A nanobody against a Streptomyces CHAD domain-containing protein

The surface this nanobody covers on its target, a CHAD domain-containing protein from Streptomyces, consists mainly of two helical stretches and the residues linking them. It offers nonpolar side chains to pack against, backbone groups open to hydrogen bonding, and several charges.

The target sequence is: MRASQRDADTLTAFEPLRYGARHLLATAETKLAQLPQNTVQSRWVYQLGVLRDALDRLDELHERWLATQDALPTTARPGTADFDDPLAEHHAESWSYLDDWATHGKTLREINSAARKARSPLAPIPLPAPLRRTAARK

The starting binder is: QVQLVETGGGLVQPGGSLKLSCAASGSISRINTTGWYRQAPGKQRELVATMYYFGATNSEDSVKGRFTISRDNAKNTVYLQMNSLKPEDTAVYYCNAETGDEPPIDYWGQGTQVTVSS

Modelled complex:
């Protein structure tokens, strides 16, 4: 019972982290699309896809778990097989998707680093406003 | 298996426009990247425009502002709107789709000719 309750509490605590992960992912996708095409590594698109799929699967899994809980009989409580077995299957699948992030998550940092380098200090400097200069400011 | 068919090529005068279509059919797996490539006579095939699975696009500098890639998911069709065409745009244009598999699988159309000549 206590281990099963702790596992349920742990997954509940991960929900805010998933929202943060989606933001980080969306930011990296935006930056990748702004890179010069010759600087984009082909594996980055694949790895972003894996990260997004893992988040989508976690969302689907969460929804399935809520439905499973709602369908359990009132006798299925923490500490019983009717509760603990479905919870253990849910946690096992959740960890496989979290592992995808551990394996490929550094891609986000790599894309951010490439975007910073592509923002060279030679970014176009706005021309001085010739109208203001020619308006006899003196 | 995915099959890609390009249409919309042809002969056009400089400054003219064309819209290429790439219709996808068959067993559709997750597509991570779609794009247009071109190959001019005596040159290597080069990437022209890309659309990522998240909807963002990018293009080669020489066609930026003139070519636009877009998608109609209901028709499983990707488009390349080509405006302000120049003689140097003359090439065979190929549609490409890259899957989200490991390793990714690339599908190619047979190509459509675009000729820009006065």
């Amino acid at each position: 019972m206590r281990a099963s309750q702790r596992d349920a509490d742990t997954l509940t605590a991960f929900e805010p982290l998933r929202y943060g992960a989606r933001h980080l992912l969306a930011t990296a996708e935006t930056k990748l699309a702004q890179l010069p095409q010759n600087t984009v590594q082909s594996r980055w698109v694949y790895q972003l896809g894996v990260l997004r799929d893992a988040l989508d699967r976690l969302d689907e899994l969460h929804e399935r778990w809520l439905a499973t809980q709602d369908a359990l009989p009132t006798t299925a409580r923490p500490g019983t097989a009717d509760f603990d077995d479905p919870l253990a299957e849910h946690h096992a699948e959740s960890w496989s998707y979290l592992d995808d992030w551990a394996t490929h998550g550094k891609t986000l940092r790599e894309i951010n680093s490439a975007a910073r380098k592509a923002r060279s200090p030679l970014a176009p400097i706005p021309l001085p406003a010739p109208l203001r200069r020619t308006a006899a400011r003196k | 298996q995915v099959q890609l068919v390009e249409t919309g090529g042809g002969l056009v005068q400089p400054g003219g426009s064309l819209k290429l279509s790439c219709a996808a059919s068959g067993s559709i797996s997750r597509i991570n990247t779609t794009g247009w490539y071109r190959q001019a006579p005596g040159k290597q095939r080069e990437l022209v425009a890309t659309m990522y699975y998240f909807g963002a696009t990018n293009s080669e500098d020489s066609v930026k502002g003139r070519f636009t890639i877009s998608r109609d998911n209901a028709k499983n069709t990707v488009y390349l709107q080509m405006n302000s065409l120049k003689p140097e745009d003359t090439a065979v244009y190929y549609c490409n789709a890259e899957t989200g598999d490991e390793p990714p699988i690339d599908y190619w159309g047979q190509g459509t000719q675009v000729t820009v000549s006065s």

Numbering runs sequentially along each chain, not by an antibody scheme. At the start, the binder's CDR2 loop supplies most contacts, CDR1 reaches target V45 and D53, and CDR3 rests against target Y46. Each step edits the best design so far, called the parent sequence. All structures and outcomes here are computed predictions, not measurements.

Upon Y53F+D101G, the complex is predicted to form more readily, and this variant becomes the parent sequence. In CDR2, Y53 hydrogen bonds to target E29 and the backbone of L48. Phenylalanine gives up those bonds, keeps the packing against target L48, G49 and R52, and adds V45. CDR3 position 101 only grazes target Y46 either way. A nonpolar ring may suit this patch better, but either edit could be responsible.

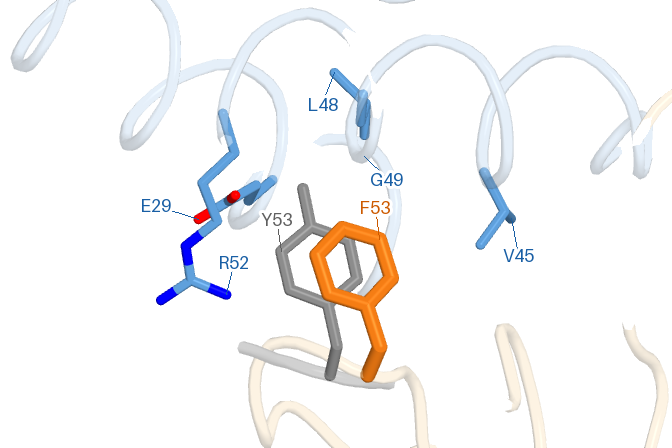
Y53F is shown with target E29, V45, L48, G49 and R52, with the old side chain gray, the new one orange and target residues blue. In every panel, a dashed line is a polar contact in that particular model; the discussion ignores those that don't recur across predictions.

With F54A+N58D, the binder's modelled hold loosens greatly. In the parent's CDR2, F54 lies against target E29, while N58 hydrogen bonds to the backbone of target A33 and L35 and leans on Q37. The variant cannot be placed reliably. Alanine removes a ring and aspartate removes a hydrogen bond donor, so both are plausible causes.

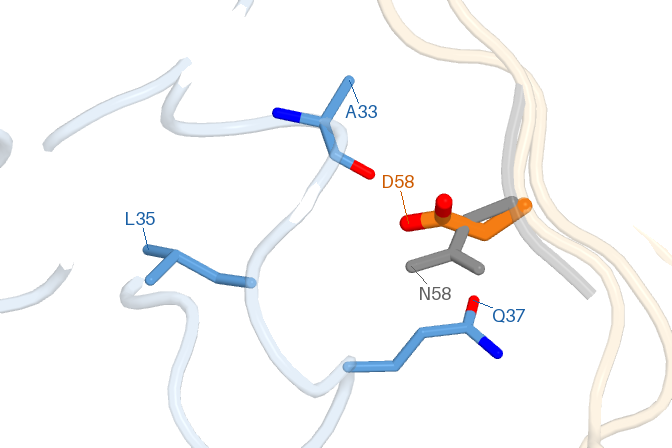
N58D is overlaid on the earlier pose beside target A33, L35 and Q37.

Per the model, G100L probably lowers affinity sharply. G100 in CDR3 just brushes target Y46, and with leucine no dependable binding arrangement emerges. So light a contact does not explain the loss, though the loop may need glycine's small size or backbone freedom.

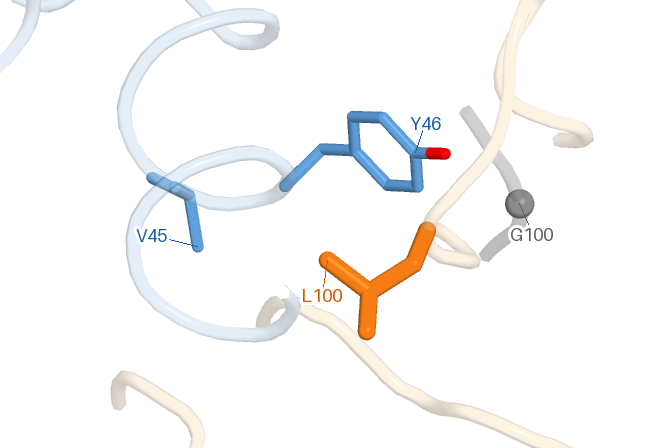
G100L is overlaid on the earlier pose near target V45 and Y46.

R30P+A56S makes predicted binding much weaker. R30 in CDR1 forms a salt bridge with target D53, whereas A56 in CDR2 scarcely reaches target A33. The variant's placement is uncertain. Proline removes the charge and constrains the backbone, making it the likelier cause, although this step does not separate the edits.

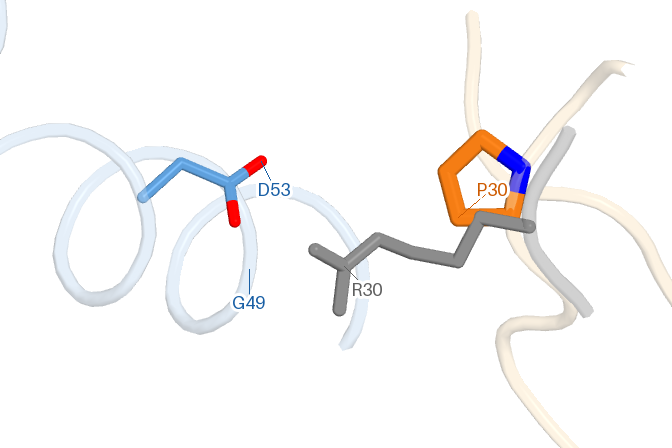
R30P is overlaid on the earlier pose beside target G49 and D53.

For F54L, the computed verdict is a large loss. Binder F54 rests on target E29, and with leucine there the model finds no convincing complex. Because leucine is also hydrophobic, this single edit suggests that the size or flat shape of the ring matters.

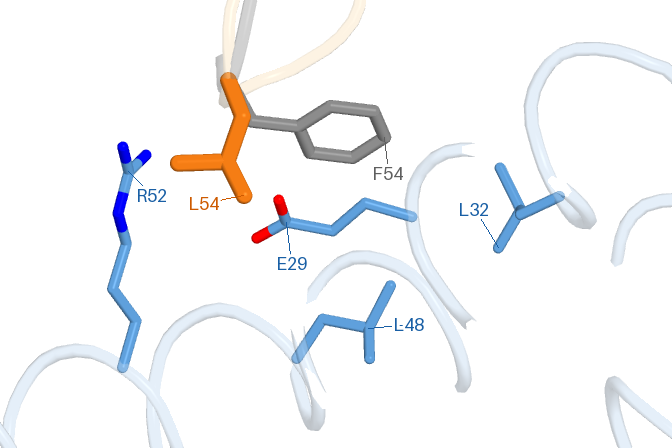
F54L is overlaid on the earlier pose among target E29, L32, L48 and R52.

Upon F53S+E98S, the complex is expected to form far less readily. Where F53 covers target V45, L48, G49 and R52, serine only skims V45. In CDR3, E98 hydrogen bonds to target S42, while S98 makes no lasting contact. The binder shifts, and its R30 loses the salt bridge to target D53. Both serines are probably too short to replace what was removed.

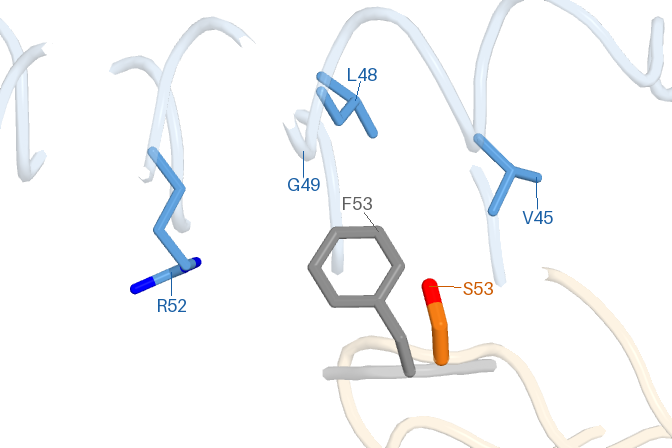
F53S is shown with target V45, L48, G49 and R52.

With P103E, the predicted hold tightens, and the edit joins Y53F+D101G in the parent sequence. Neither residue at this CDR3 position contacts the target steadily. Elsewhere, binder R30 now packs against target G49, and binder P104 against target S42. The benefit appears indirect, perhaps because removing a rigid proline lets the loop settle differently.

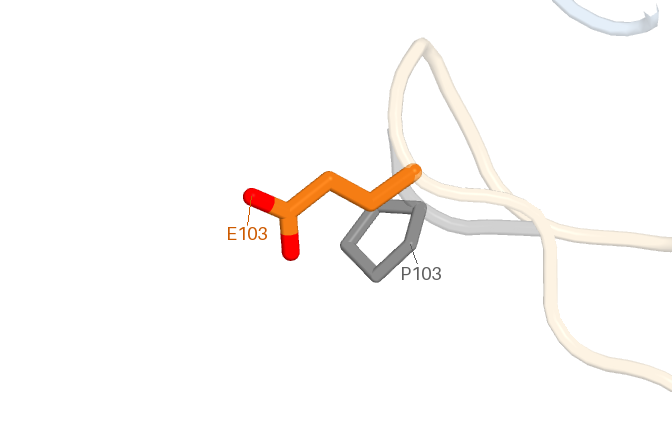
P103E is shown with no target residue close enough to draw.

Per the model, G100R probably lowers affinity a great deal. In place of glycine's faint contact with target Y46, arginine packs against target G49 and forms a salt bridge with D53. The binder shifts and its N32 gains packing on target V45, but R30 loses its packing and backbone hydrogen bond at target G49, and E98 loses its bond to target S42. New contacts can cost old ones. As with leucine, a bulky residue here seems to disturb the fit.

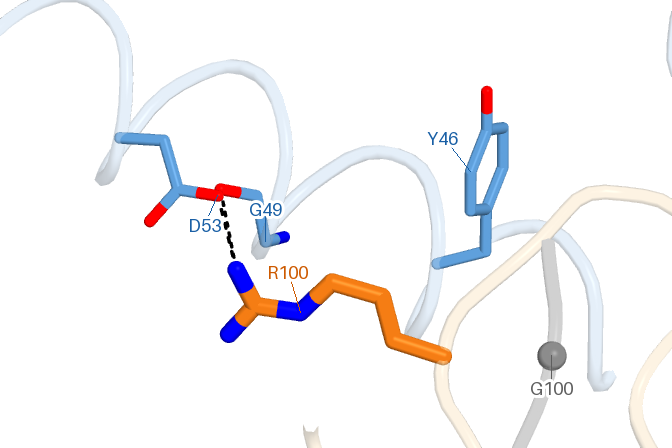
G100R is shown with target Y46, G49 and D53, with the old binder overlaid on the new pose.

A56G+N58K makes modelled binding far weaker. The light touch of A56 on target A33 disappears, and lysine keeps none of N58's contacts with target A33, L35 and Q37. As the binder moves, its R30 leaves target G49 and its T50 loses a hydrogen bond to target Q37. Lysine may be too long for a site that fits a short amide, and glycine may also loosen CDR2.

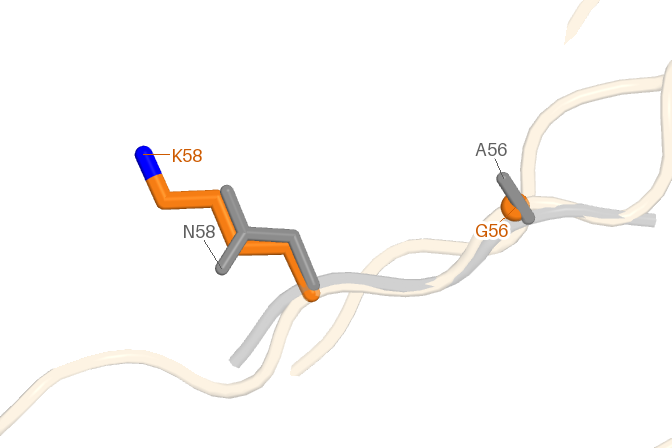
A56G+N58K is shown with the old binder overlaid on the new pose and no target residue close enough to draw.

For N58F, the predicted verdict is a heavy loss. Phenylalanine's side chain cannot reproduce asparagine's hydrogen bonds to the backbone of target A33 and L35, and the variant has no trustworthy placement. This step isolates binder position 58 and suggests that those bonds anchor CDR2.

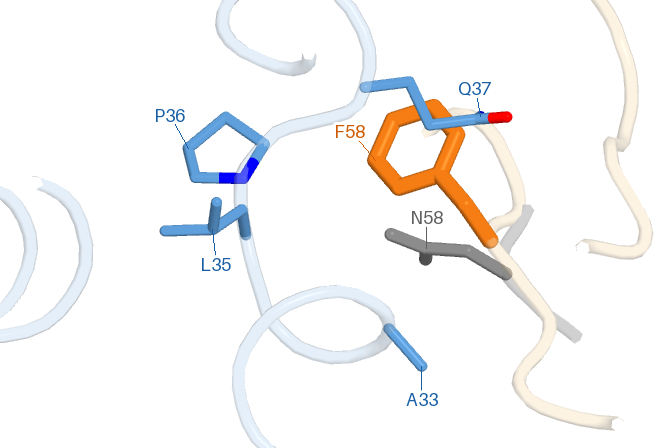
N58F is overlaid on the earlier pose beside target A33, L35, P36 and Q37.

Upon F53E+N58Y, the modelled complex forms much less readily. Glutamate retains none of F53's packing on target V45, L48, G49 and R52. Tyrosine lies against target Q41 instead of A33, L35 and Q37, and the binder sits in a different pose. A charge facing a largely nonpolar patch and a large ring at position 58 could each contribute.

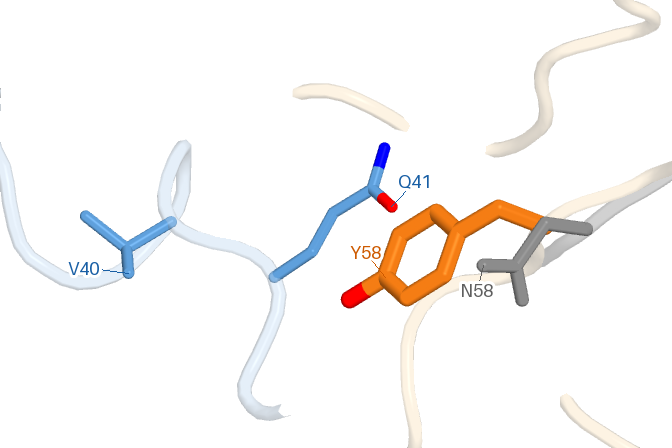
N58Y is shown with target V40 and Q41, with the old binder overlaid on the new pose.

With E102P, the computed hold loosens. Both glutamate and proline at this CDR3 position rest against target Y46, but binder R30 loses its hydrogen bond to the backbone of target G49. Proline may stiffen the loop in a way that is felt across the interface.

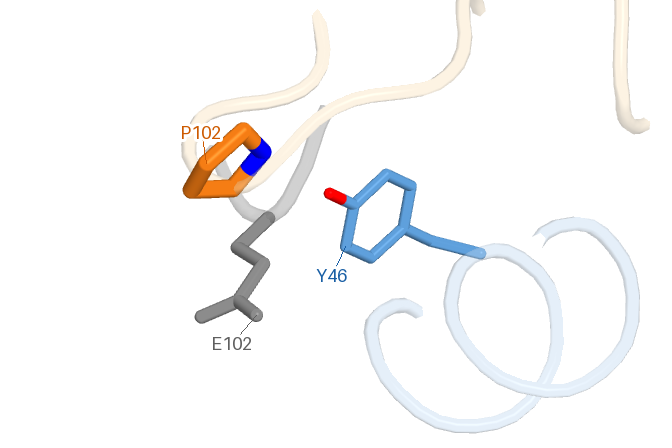
E102P is shown with target Y46, with the old binder overlaid on the new pose.

Per the model, N58L+E98D probably cuts affinity steeply. No reliable complex is found. Leucine is close to asparagine in size but lacks the amide that bonds to the backbone of target A33 and L35. Aspartate keeps E98's charge but may fall short of target S42. Their separate effects are unknown.

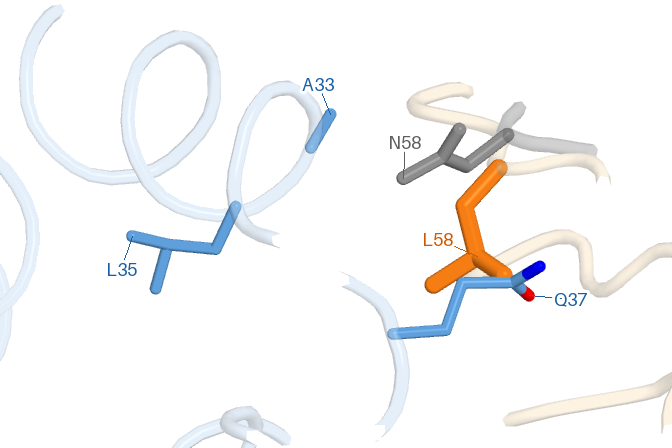
N58L is overlaid on the earlier pose beside target A33, L35 and Q37.

R30H+S59M makes expected binding much weaker. The parent's R30 packs against target G49, bonds to its backbone and pairs with D53, while S59 in CDR2 hardly meets target Q37. The model cannot seat the variant with confidence. Histidine, shorter and mostly neutral, is probably a poor substitute for arginine, though methionine may share the blame.

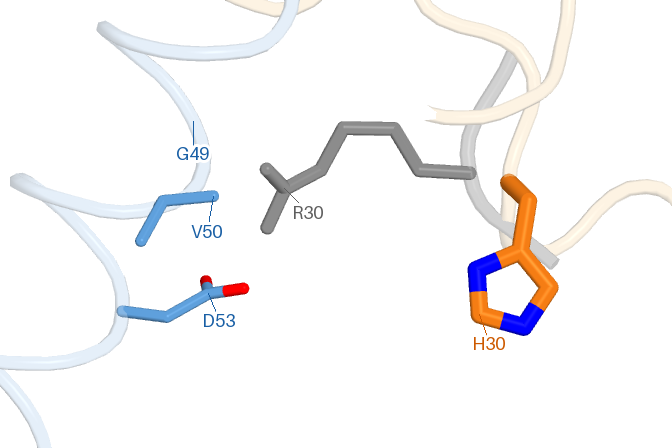
R30H is overlaid on the earlier pose beside target G49, V50 and D53.

For N32F, the modelled verdict is a large loss. N32 in CDR1 makes only glancing contact with target V45 and Y46. A ring might seem to suit such neighbours, yet the variant has no well-defined position on the target. The contacts do not say why, though there may be too little room.

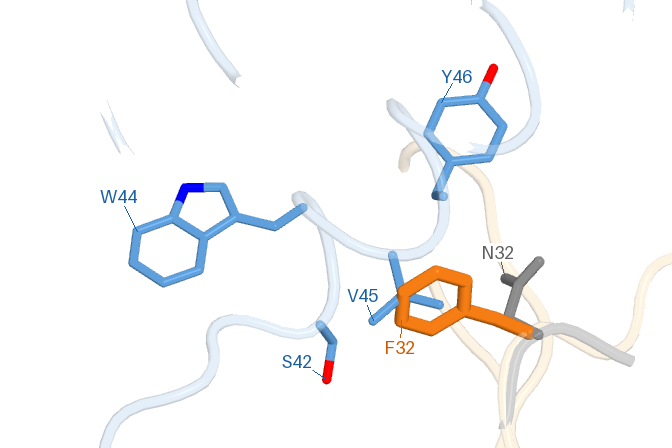
N32F is overlaid on the earlier pose near target S42, W44, V45 and Y46.

Upon T57V+E98S, the complex is predicted to form far less readily. CDR2 position 57 grazes target A33 before and after, while position 98 loses its hydrogen bond to target S42. Binder N32 gains packing on target V45, but R30 lets go of target G49 and F53 of target R52. Both steps containing E98S fare badly, which points toward the glutamate without isolating it.

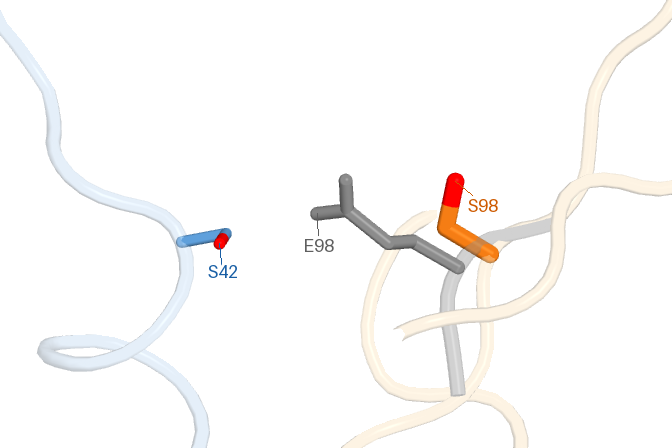
E98S is shown with target S42.

The best design overall carries Y53F+D101G+P103E. It is predicted to bind far better than the start, with moderate confidence in its modelled interface.

Its sequence is: QVQLVETGGGLVQPGGSLKLSCAASGSISRINTTGWYRQAPGKQRELVATMYFFGATNSEDSVKGRFTISRDNAKNTVYLQMNSLKPEDTAVYYCNAETGGEEPIDYWGQGTQVTVSS

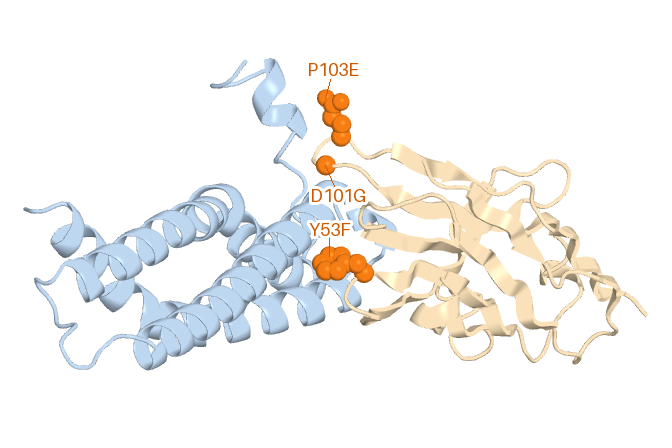
The whole final complex is shown with the target pale blue, the binder pale orange and the side chains that differ from the start as orange spheres.

Against this target, the predictions favor an aromatic CDR2, with binder Y52 on target L32, A33 and V45, F53 on target V45, L48, G49 and R52, and F54 on target E29. Around those rings they favor polar groups of suitable reach: asparagine at binder position 58 for the backbone of target A33 and L35, and probably arginine at 30 for target G49 and D53 and glutamate at 98 for target S42, although the latter two are changed only in paired edits. Binder L47, T50 and E60 gather around target Q37 but, like Y52, are untested.

In CDR3, the predictions favor glycine at 100 and glutamate over proline at 102 and 103. They argue against bulky replacements at binder positions 32, 58 and 100, against giving up the rings at 53 and 54, and against gaining a new contact at the expense of established ones.